Designing an antibody Fv against an Isoptericola ATPase domain

The target is an ATP-binding region ATPase domain protein from Isoptericola, and the sequence may cover just one domain of it. The site is mostly helical, with some loop, and mixes charged and hydrophobic side chains.

Target sequence: MTLLEAAPPAELTEVEAWTVCGVDDVAHVRARLEDALAAAPGGRVLDAKARDRIILVASELATNAVRHGSQPVTLRLLGHGSTFVVDVVDHRPDAPPVVGTAGAGTGGFGLILAARAAKGLGWFRAQGAKHVWAQFA

Starting Fv: VH: QVQLQESGPGLVKPSETLSLTCAVSGYSISSDDSWGWIRQPPGKGLEWIGSIDDSGVTYYNPSLKSRVTISVDTSKNQFSLKLSSVTAADTAVYYCAGIDLDILEFLNWGQGTLVTVSS VL: QSVLTQPPSVSAAPGQKVTISCSGSSSNIRYGFVSWYQQLPGTAPKLLIYDDDERPSGIPDRFSGSKSGTSATLGITGLQTGDEADYYCGTSDGSANHVFGGGTKLEIK

Backbone model:
């Protein structure tokens, strides 16, 4: 499956960003993302299902970047109003996002689930980095 | 219309390998399709055995661990299950199923086949 | 000892409504995808609900799903005698892994 090569919607502000050092770090970043969504403007209008889907998709994209991209890997939460984007940045811009994953930890339907759970899903290259992003609301 | 049908021996001796195939009709399978196996001991609930995703990666129930192998043979339009070192606890109705990639759940099921493990 | 806990049985009269609960954890229900399957006597299971609350084509809207925290619920309204079956909740975690609950027998009396 091939993701749309496009930038996310404009006019979003970075709420918070975290470095993801390895697959073991994804659980810690998930907890911080949950806190950031609870504190963010517009985050309190998301119902619990919507917040949990953002966290799930962010985990899958971060895991994919750690397995198939290059460090440093950064998970960014972007927001404006009730719209959120999860943007995962790695440093392998010449390798398009990998569909389906093998190995330890999470794998399988990750990008399919992201495409189903998100309003938009895509990727782009900028400044020597690769961005894989998912938009919610 | 897609139909799935399990086949294989109905009786397997302890310590041997249970081997089943699922024939798919009305649809030409490919390596991009996703499949699974589920079993149900008599009078008991459903137990997921394992699945293969749309990239060919296999996932197995940890309780069955290394005893399970799932494979796909597109030239025969079939996929299969092998369960090694069986005991009486492996006596069950075995179902094959297709995972719908828009739903990501078991949508198309075979009718099931009883496999008895007995001396 | 299923990681997803369902009551062994529930009962209700025709025309009434019933709920069937499925209790689990954050890793399987909260951060996963809940499904429900109906198994009529002597038949293969049939998908009723996926993605917590969605119905596949052909499933009437008197079947509904919901999720709150680590619990999920199947609702059935306008009960018919043909609804007498075993009902299983299931979860997936964003991979091809699956877990089923122990099942609930619905009796229509």
């Amino acid at each position: 499956m091939t993701l749309l090569e496009a930038a996310p919607p404009a006019e979003l502000t970075e709420v918070e960003a975290w470095t993801v050092c390895g697959v073991d770090d994804v659980a810690h970043v998930r907890a911080r993302l949950e806190d950031a969504l609870a504190a963010a403007p517009g985050g309190r209008v998301l119902d619990a299902k919507a917040r949990d889907r953002i966290i799930l998709v962010a985990s899958e994209l971060a895991t994919n970047a750690v397995r198939h991209g290059s460090q440093p890997v950064t998970l960014r939460l972007l927001g404006h109003g009730s719209t959120f984007v999860v943007d995962v940045v790695d440093h392998r811009p010449d390798a398009p996002p990998v569909v389906g994953t093998a190995g330890a930890g999470t794998g399988g339907f990750g990008l399919i689930l992201a495409a189903r759970a998100a309003k938009g899903l895509g990727w782009f290259r900028a400044q020597g980095a690769k961005h894989v992003w998912a938009q919610f609301a | 219309q897609v139909q799935l049908q399990e086949s294989g021996p109905g009786l397997v001796k302890p310590s041997e390998t249970l081997s089943l195939t699922c024939a798919v009709s009305g649809y030409s399978i490919s390596s991009d399709d996703s499949w699974g196996w589920i079993r149900q001991p008599p009078g008991k609930g459903l137990e997921w055995i394992g699945s293969i995703d749309d990239s060919g990666v296999t996932y197995y129930n940890p309780s069955l661990k290394s005893r399970v192998t799932i494979s796909v043979d597109t030239s025969k339009n079939q996929f299969s299950l092998k369960l090694s070192s069986v005991t009486a606890a492996d006596t069950a109705v075995y179902y094959c199923a297709g995972i719908d990639l828009d739903i990501l759940e078991f949508l198309n099921w075979g009718q099931g086949t009883l496999v008895t493990v007995s001396s | 000892q299923s990681v997803l806990t369902q009551p062994p049985s529930v009962s209700a009269a025709p025309g009434q409504k019933v709920t069937i609960s499925c209790s689990g954890s954050s890793s399987n229900i909260r951060y996963g995808f809940v499904s429900w399957y109906q198994q009529l006597p002597g038949t293969a299971p049939k998908l009723l609900i996926y993605d917590d609350d969605e119905r596949p084509s052909g499933i009437p809207d008197r079947f509904s799903g919901s999720k709150s925290g680590t619990s999920a619920t199947l609702g059935i309204t306008g009960l018919q005698t043909g609804d007498e079956a075993d009902y299983y909740c299931g979860t997936s975690d964003g991979s091809a892994n699956h877990v089923f609950g122990g099942g609930t027998k619905l009796e229509i009396k």

H: and L: mark the binder's heavy and light chains, while unprefixed residues belong to the target. Numbering runs sequentially along each chain, not by an antibody scheme. All structures and binding effects here are computed, so however plausible they look, none has been measured. Each round modifies the incumbent, the best design so far. The first incumbent is the starting Fv, which has no reliable placement on the target.

1. H:Y59→K/L:Y31→R/L:D53→L alters CDR-H2, CDR-L1 and CDR-L2, at residues that cannot yet be assigned target partners. The variant is a poorer predicted binder and is dropped. It has no dependable pose either, so contacts cannot explain the decline or single out a change.

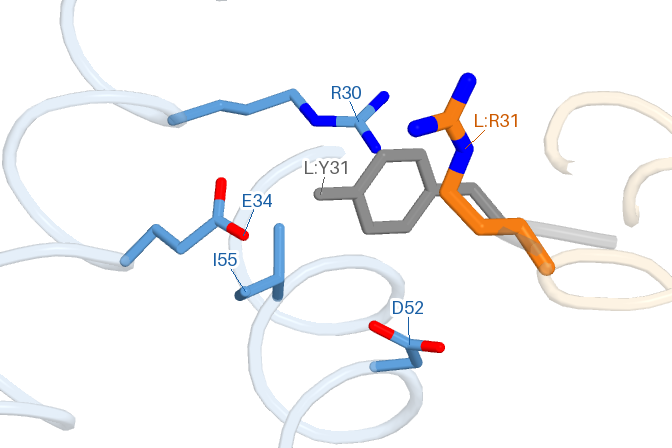
L:Y31→R near target R30, E34, D52 and I55, with the old side chain gray, the new one orange and target residues blue. In every panel, a dashed line is a polar contact in that particular model; only those that persist from model to model count as bonds in the text.

2. H:S55→A removes a hydroxyl from CDR-H2, again with no established contact. The result is neither a better nor a poorer predicted binder, and the incumbent stays. With both placements uncertain, this says little about what the position prefers.

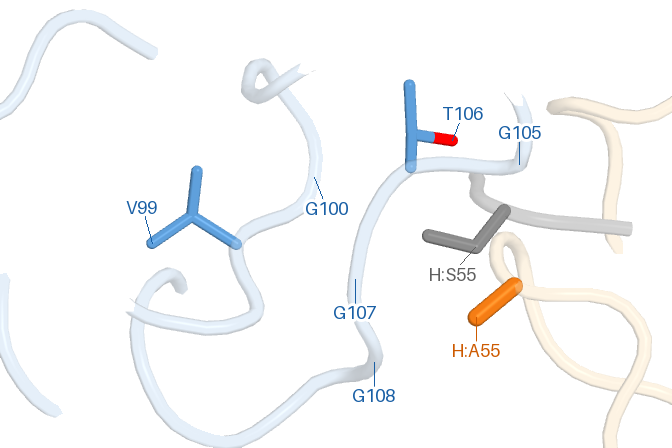
H:S55→A beside target V99, G100 and the G105 to G108 stretch.

3. L:D52→S takes a negative charge out of CDR-L2, where the aspartate has no settled partner. Predicted binding is about the same, so the aspartate remains. The variant still lacks a convincing pose, and a neutral result here does not show that the charge would be dispensable in a docked design.

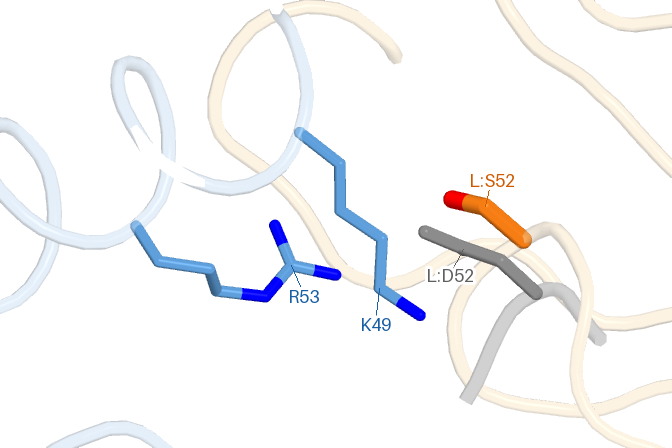
L:D52→S with target K49 and R53.

4. H:D53→N/H:L104→F/L:A96→G changes CDR-H2, CDR-H3 and CDR-L3, none of which has defined contacts so far. This gives a better predicted binder, now with a credible pose, and all three changes carry forward. H:F104 packs against I112 and R116, H:N53 grazes G100 and I112, and L:G96 makes no consistent contact. An aromatic ring suits both isoleucine and the long arginine side chain, so the phenylalanine is a plausible contributor, but the round does not isolate it.

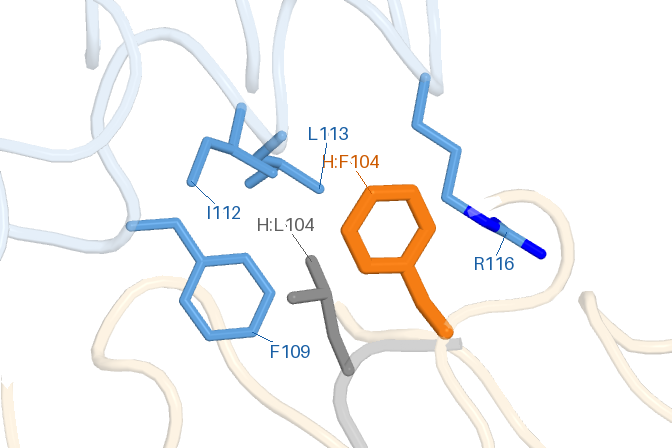
H:L104→F among target F109, I112, L113 and R116.

5. L:F33→E replaces a CDR-L1 ring that lies against R53, L113 and R116. The variant is a much poorer predicted binder and is discarded. The model can no longer place it with confidence. Glutamate might seem a good match for the arginines, but the position apparently needs a broad nonpolar surface, and a carboxylate against leucine would be costly to desolvate.

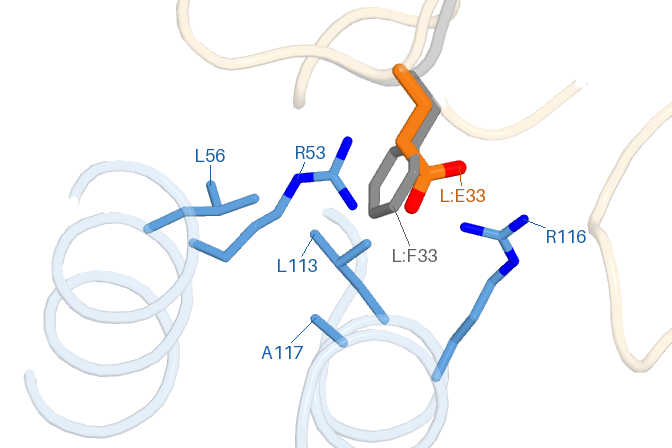
L:F33→E overlaid on the incumbent's pose, with target R53, L56, L113, R116 and A117.

6. H:D102→W/L:R30→D/L:S92→L comes next. H:D102 only brushes R116, L:R30 forms salt bridges with E34 and D52 and packs against the latter, and L:S92 has no lasting contact. Out comes a far poorer predicted binder, leaving the incumbent in place. No reliable pose survives. The charge reversal is the obvious suspect, since it would face an acidic patch with another acid, though either bulkier substitution could also hurt.

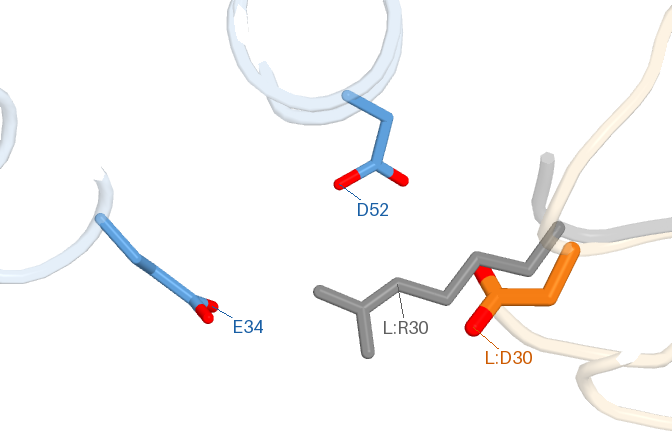
L:R30→D overlaid on the incumbent's pose, with target E34 and D52.

7. L:G94→N adds a side chain in CDR-L3, where the glycine makes a backbone-to-backbone hydrogen bond with F109. This variant is a much better predicted binder and becomes the incumbent. The asparagine itself only lightly touches L56, E60, F109 and L113. Elsewhere, L:D51 gains a salt bridge with K49, H:S55 loses its packing and hydrogen bond with G100, and H:I103 loses a backbone hydrogen bond to R116. The gain may therefore come from a small reseating of the Fv that favors the light chain, more than from the asparagine's own contacts.

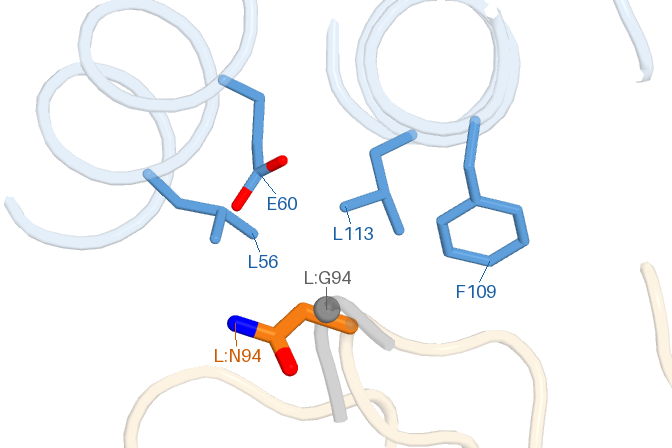
L:G94→N with target L56, E60, F109 and L113.

8. L:G32→R/L:S92→D/L:S95→P changes CDR-L1 and CDR-L3. In the incumbent, the L:G32 backbone hydrogen-bonds to R53, L:S92 now hydrogen-bonds to R116, and L:S95 skims A104 and F109. The combination is rejected as a far poorer predicted binder. Its placement is uncertain. Arginine may not fit where glycine brings the backbone close to the target, and proline could distort CDR-L3, but the effects cannot be separated.

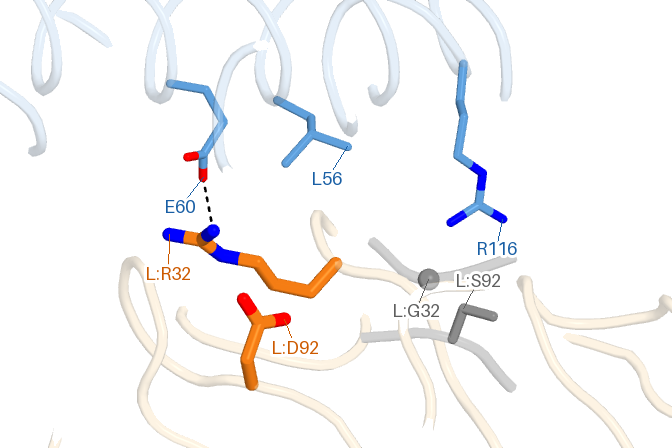
L:G32→R/L:S92→D with target L56, E60 and R116.

9. H:N53→Y/L:G32→W/L:D53→L involves a faint contact from H:N53 to I112, the L:G32 backbone bond to R53, and a salt bridge from L:D53 to K49. A much poorer predicted binder results, and nothing is kept. There is no trustworthy pose to inspect. Leucine cannot pair with lysine and tryptophan could crowd the glycine's spot, so there are reasonable explanations even before considering the tyrosine.

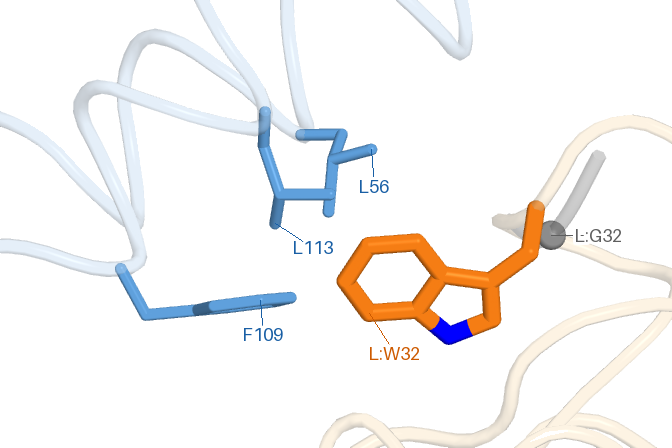
L:G32→W overlaid on the incumbent's pose, with target L56, F109 and L113.

10. L:G32→F/L:D53→E/L:S95→R revisits the glycine bonded to R53, the aspartate paired with K49 and the serine skimming A104 and F109. The incumbent holds, because this too is a far poorer predicted binder. Docking is again unreliable, even though L:53 keeps its charge. Rounds 8 to 10 all put a large residue at L:32, which suggests limited room there, although it is never changed alone.

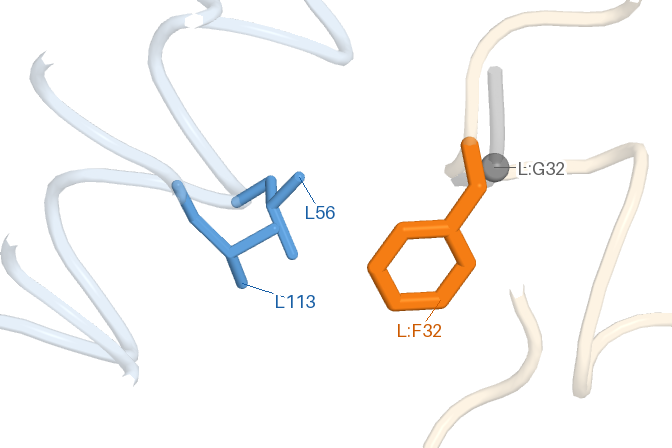
L:G32→F overlaid on the incumbent's pose, with target L56 and L113.

11. L:H98→V swaps a CDR-L3 histidine that has no persistent contact with the target. It yields a poorer predicted binder and is not adopted. Valine makes no steady contact either, so the interface offers no direct explanation. An effect on loop shape is possible.

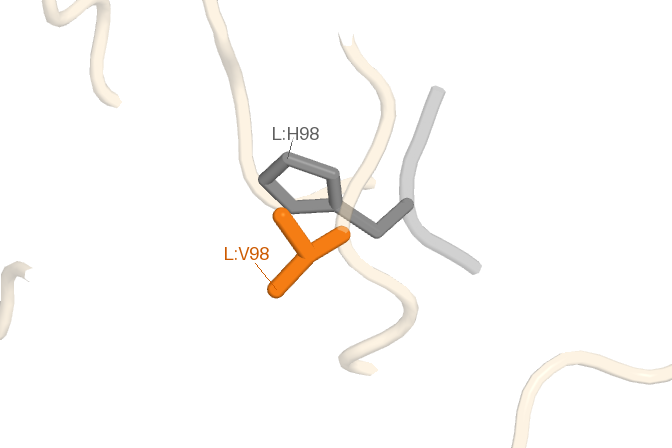
L:H98→V, with no target residue near enough to draw.

12. H:F104→G removes the CDR-H3 ring that rests on R116. The glycine version is a much poorer predicted binder, so phenylalanine stays. A pose persists, with the glycine backbone hydrogen-bonding to R116. That bond apparently cannot make up for the lost packing, and glycine may also loosen the loop. This supports the ring's value over no side chain, without testing it against the original leucine.

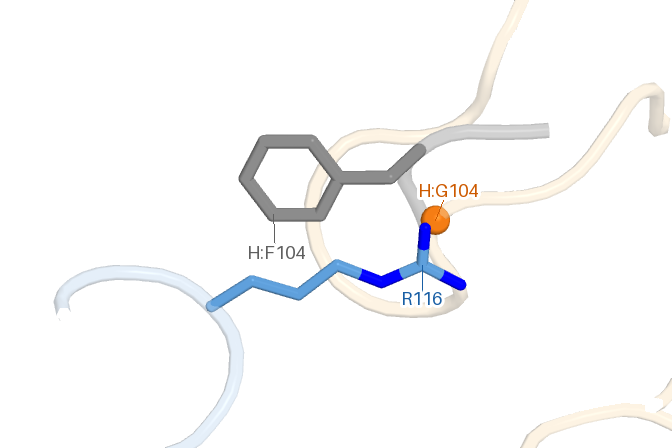
H:F104→G next to target R116.

13. H:L101→D/L:N28→L/L:H98→V changes residues in CDR-H3, CDR-L1 and CDR-L3, none in steady contact with the target. Together they make a better predicted binder, which takes over as the incumbent. The new residues also lack steady contacts, leaving the gain unexplained at the interface. Since L:H98→V alone hurts in round 11, the benefit presumably comes from one or both of the other changes, or from the combination.

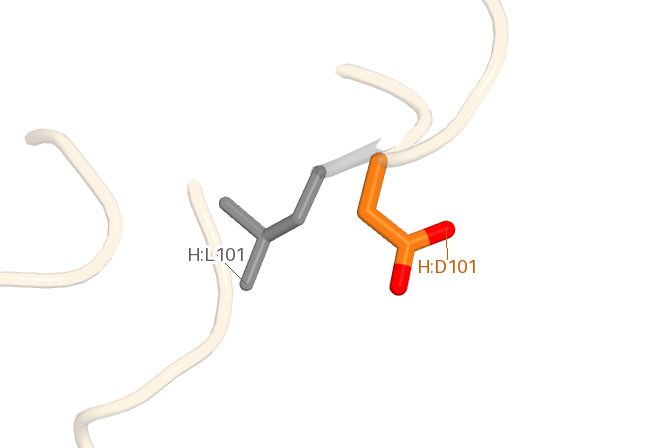
H:L101→D, with no target residue within drawing range.

14. L:F33→E is tried on the new incumbent, where the ring packs against R53, L113, R116 and also A117. As in round 5, it is a far poorer predicted binder and is set aside. The pose again becomes unreliable. Seeing this in two backgrounds strengthens the inference that the ring anchors the interface.

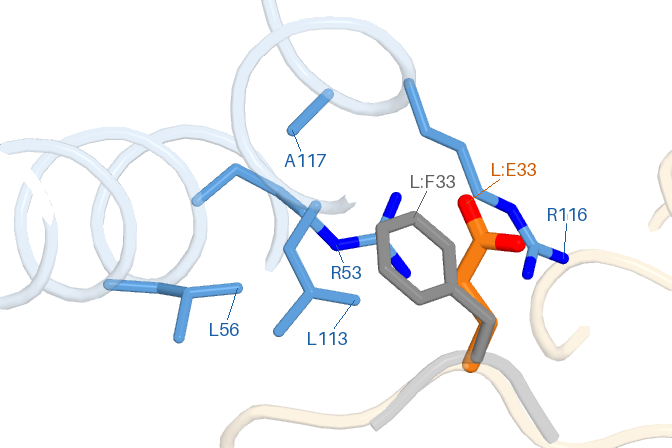
L:F33→E overlaid on the incumbent's pose, with target R53, L56, L113, R116 and A117.

15. L:R30→Y/L:F33→D/L:S95→F replaces the arginine paired with E34 and D52, the ring on R53, L113, R116 and A117, and a serine just touching F109. The outcome is a much poorer predicted binder, and the incumbent stands. The variant has no dependable placement. Losing the salt bridges and putting another acid at L:33 would both fit earlier results, while the effect of L:S95→F remains unknown.

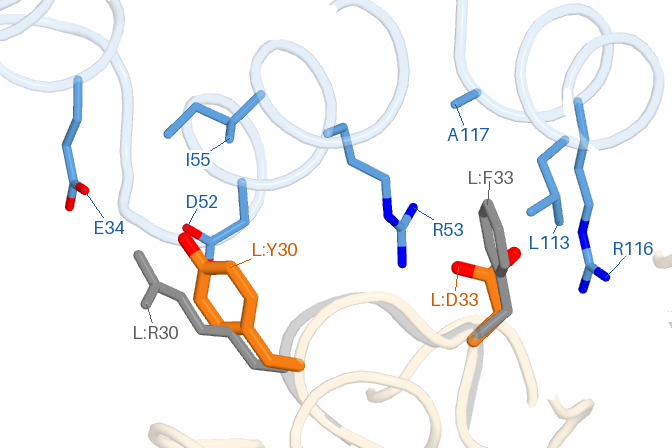
L:R30→Y/L:F33→D overlaid on the incumbent's pose, with target E34, D52, R53, I55, L113, R116 and A117.

The best design overall comes from round 13 and carries H:D53→N/H:L101→D/H:L104→F/L:N28→L/L:G94→N/L:A96→G/L:H98→V. It is a far better predicted binder than the start, with a confidently modelled interface.

Final Fv: VH: QVQLQESGPGLVKPSETLSLTCAVSGYSISSDDSWGWIRQPPGKGLEWIGSINDSGVTYYNPSLKSRVTISVDTSKNQFSLKLSSVTAADTAVYYCAGIDDDIFEFLNWGQGTLVTVSS VL: QSVLTQPPSVSAAPGQKVTISCSGSSSLIRYGFVSWYQQLPGTAPKLLIYDDDERPSGIPDRFSGSKSGTSATLGITGLQTGDEADYYCGTSDNSGNVVFGGGTKLEIK

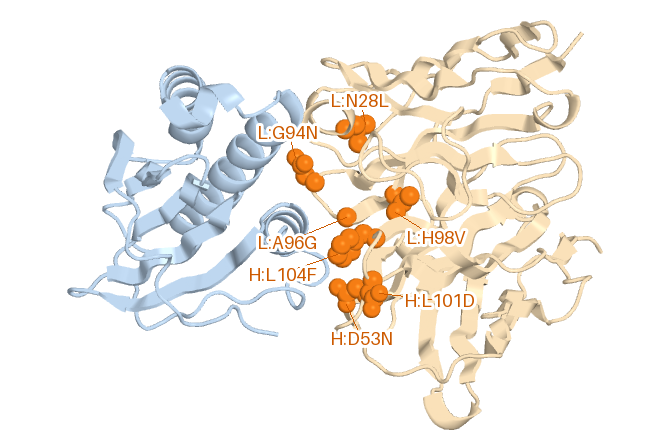
The whole final complex, with the target pale blue, the binder pale orange and side chains that differ from the start as orange spheres.

So what does this target want? The predictions favor aromatic packing on its helices, flanked by matched charges. Single changes give the firmest support to L:F33, lying on R53, L113, R116 and A117, and to H:F104 on R116. They also favor asparagine over glycine at L:94, probably for indirect reasons. In the final model, L:Y31 adds packing on D52, I55 and L56, and H:Y59 covers F109.

For charges, the models favor a basic residue at L:30 facing E34 and D52, and acids facing the target's basic residues: L:D51 with K49 and R53, L:D52 with R53, L:D53 with K49, and H:E105 with R116. These assignments rest mainly on modelled contacts and combined changes. Framework residue L:K67 sits near the like-charged R53, a possible liability that remains untested.

The predictions argue against an acid at L:33 or stripping the side chain from H:104. Less directly, they disfavor losing the positive charge at L:30 and adding bulk at L:32, where glycine's backbone bonds to R53.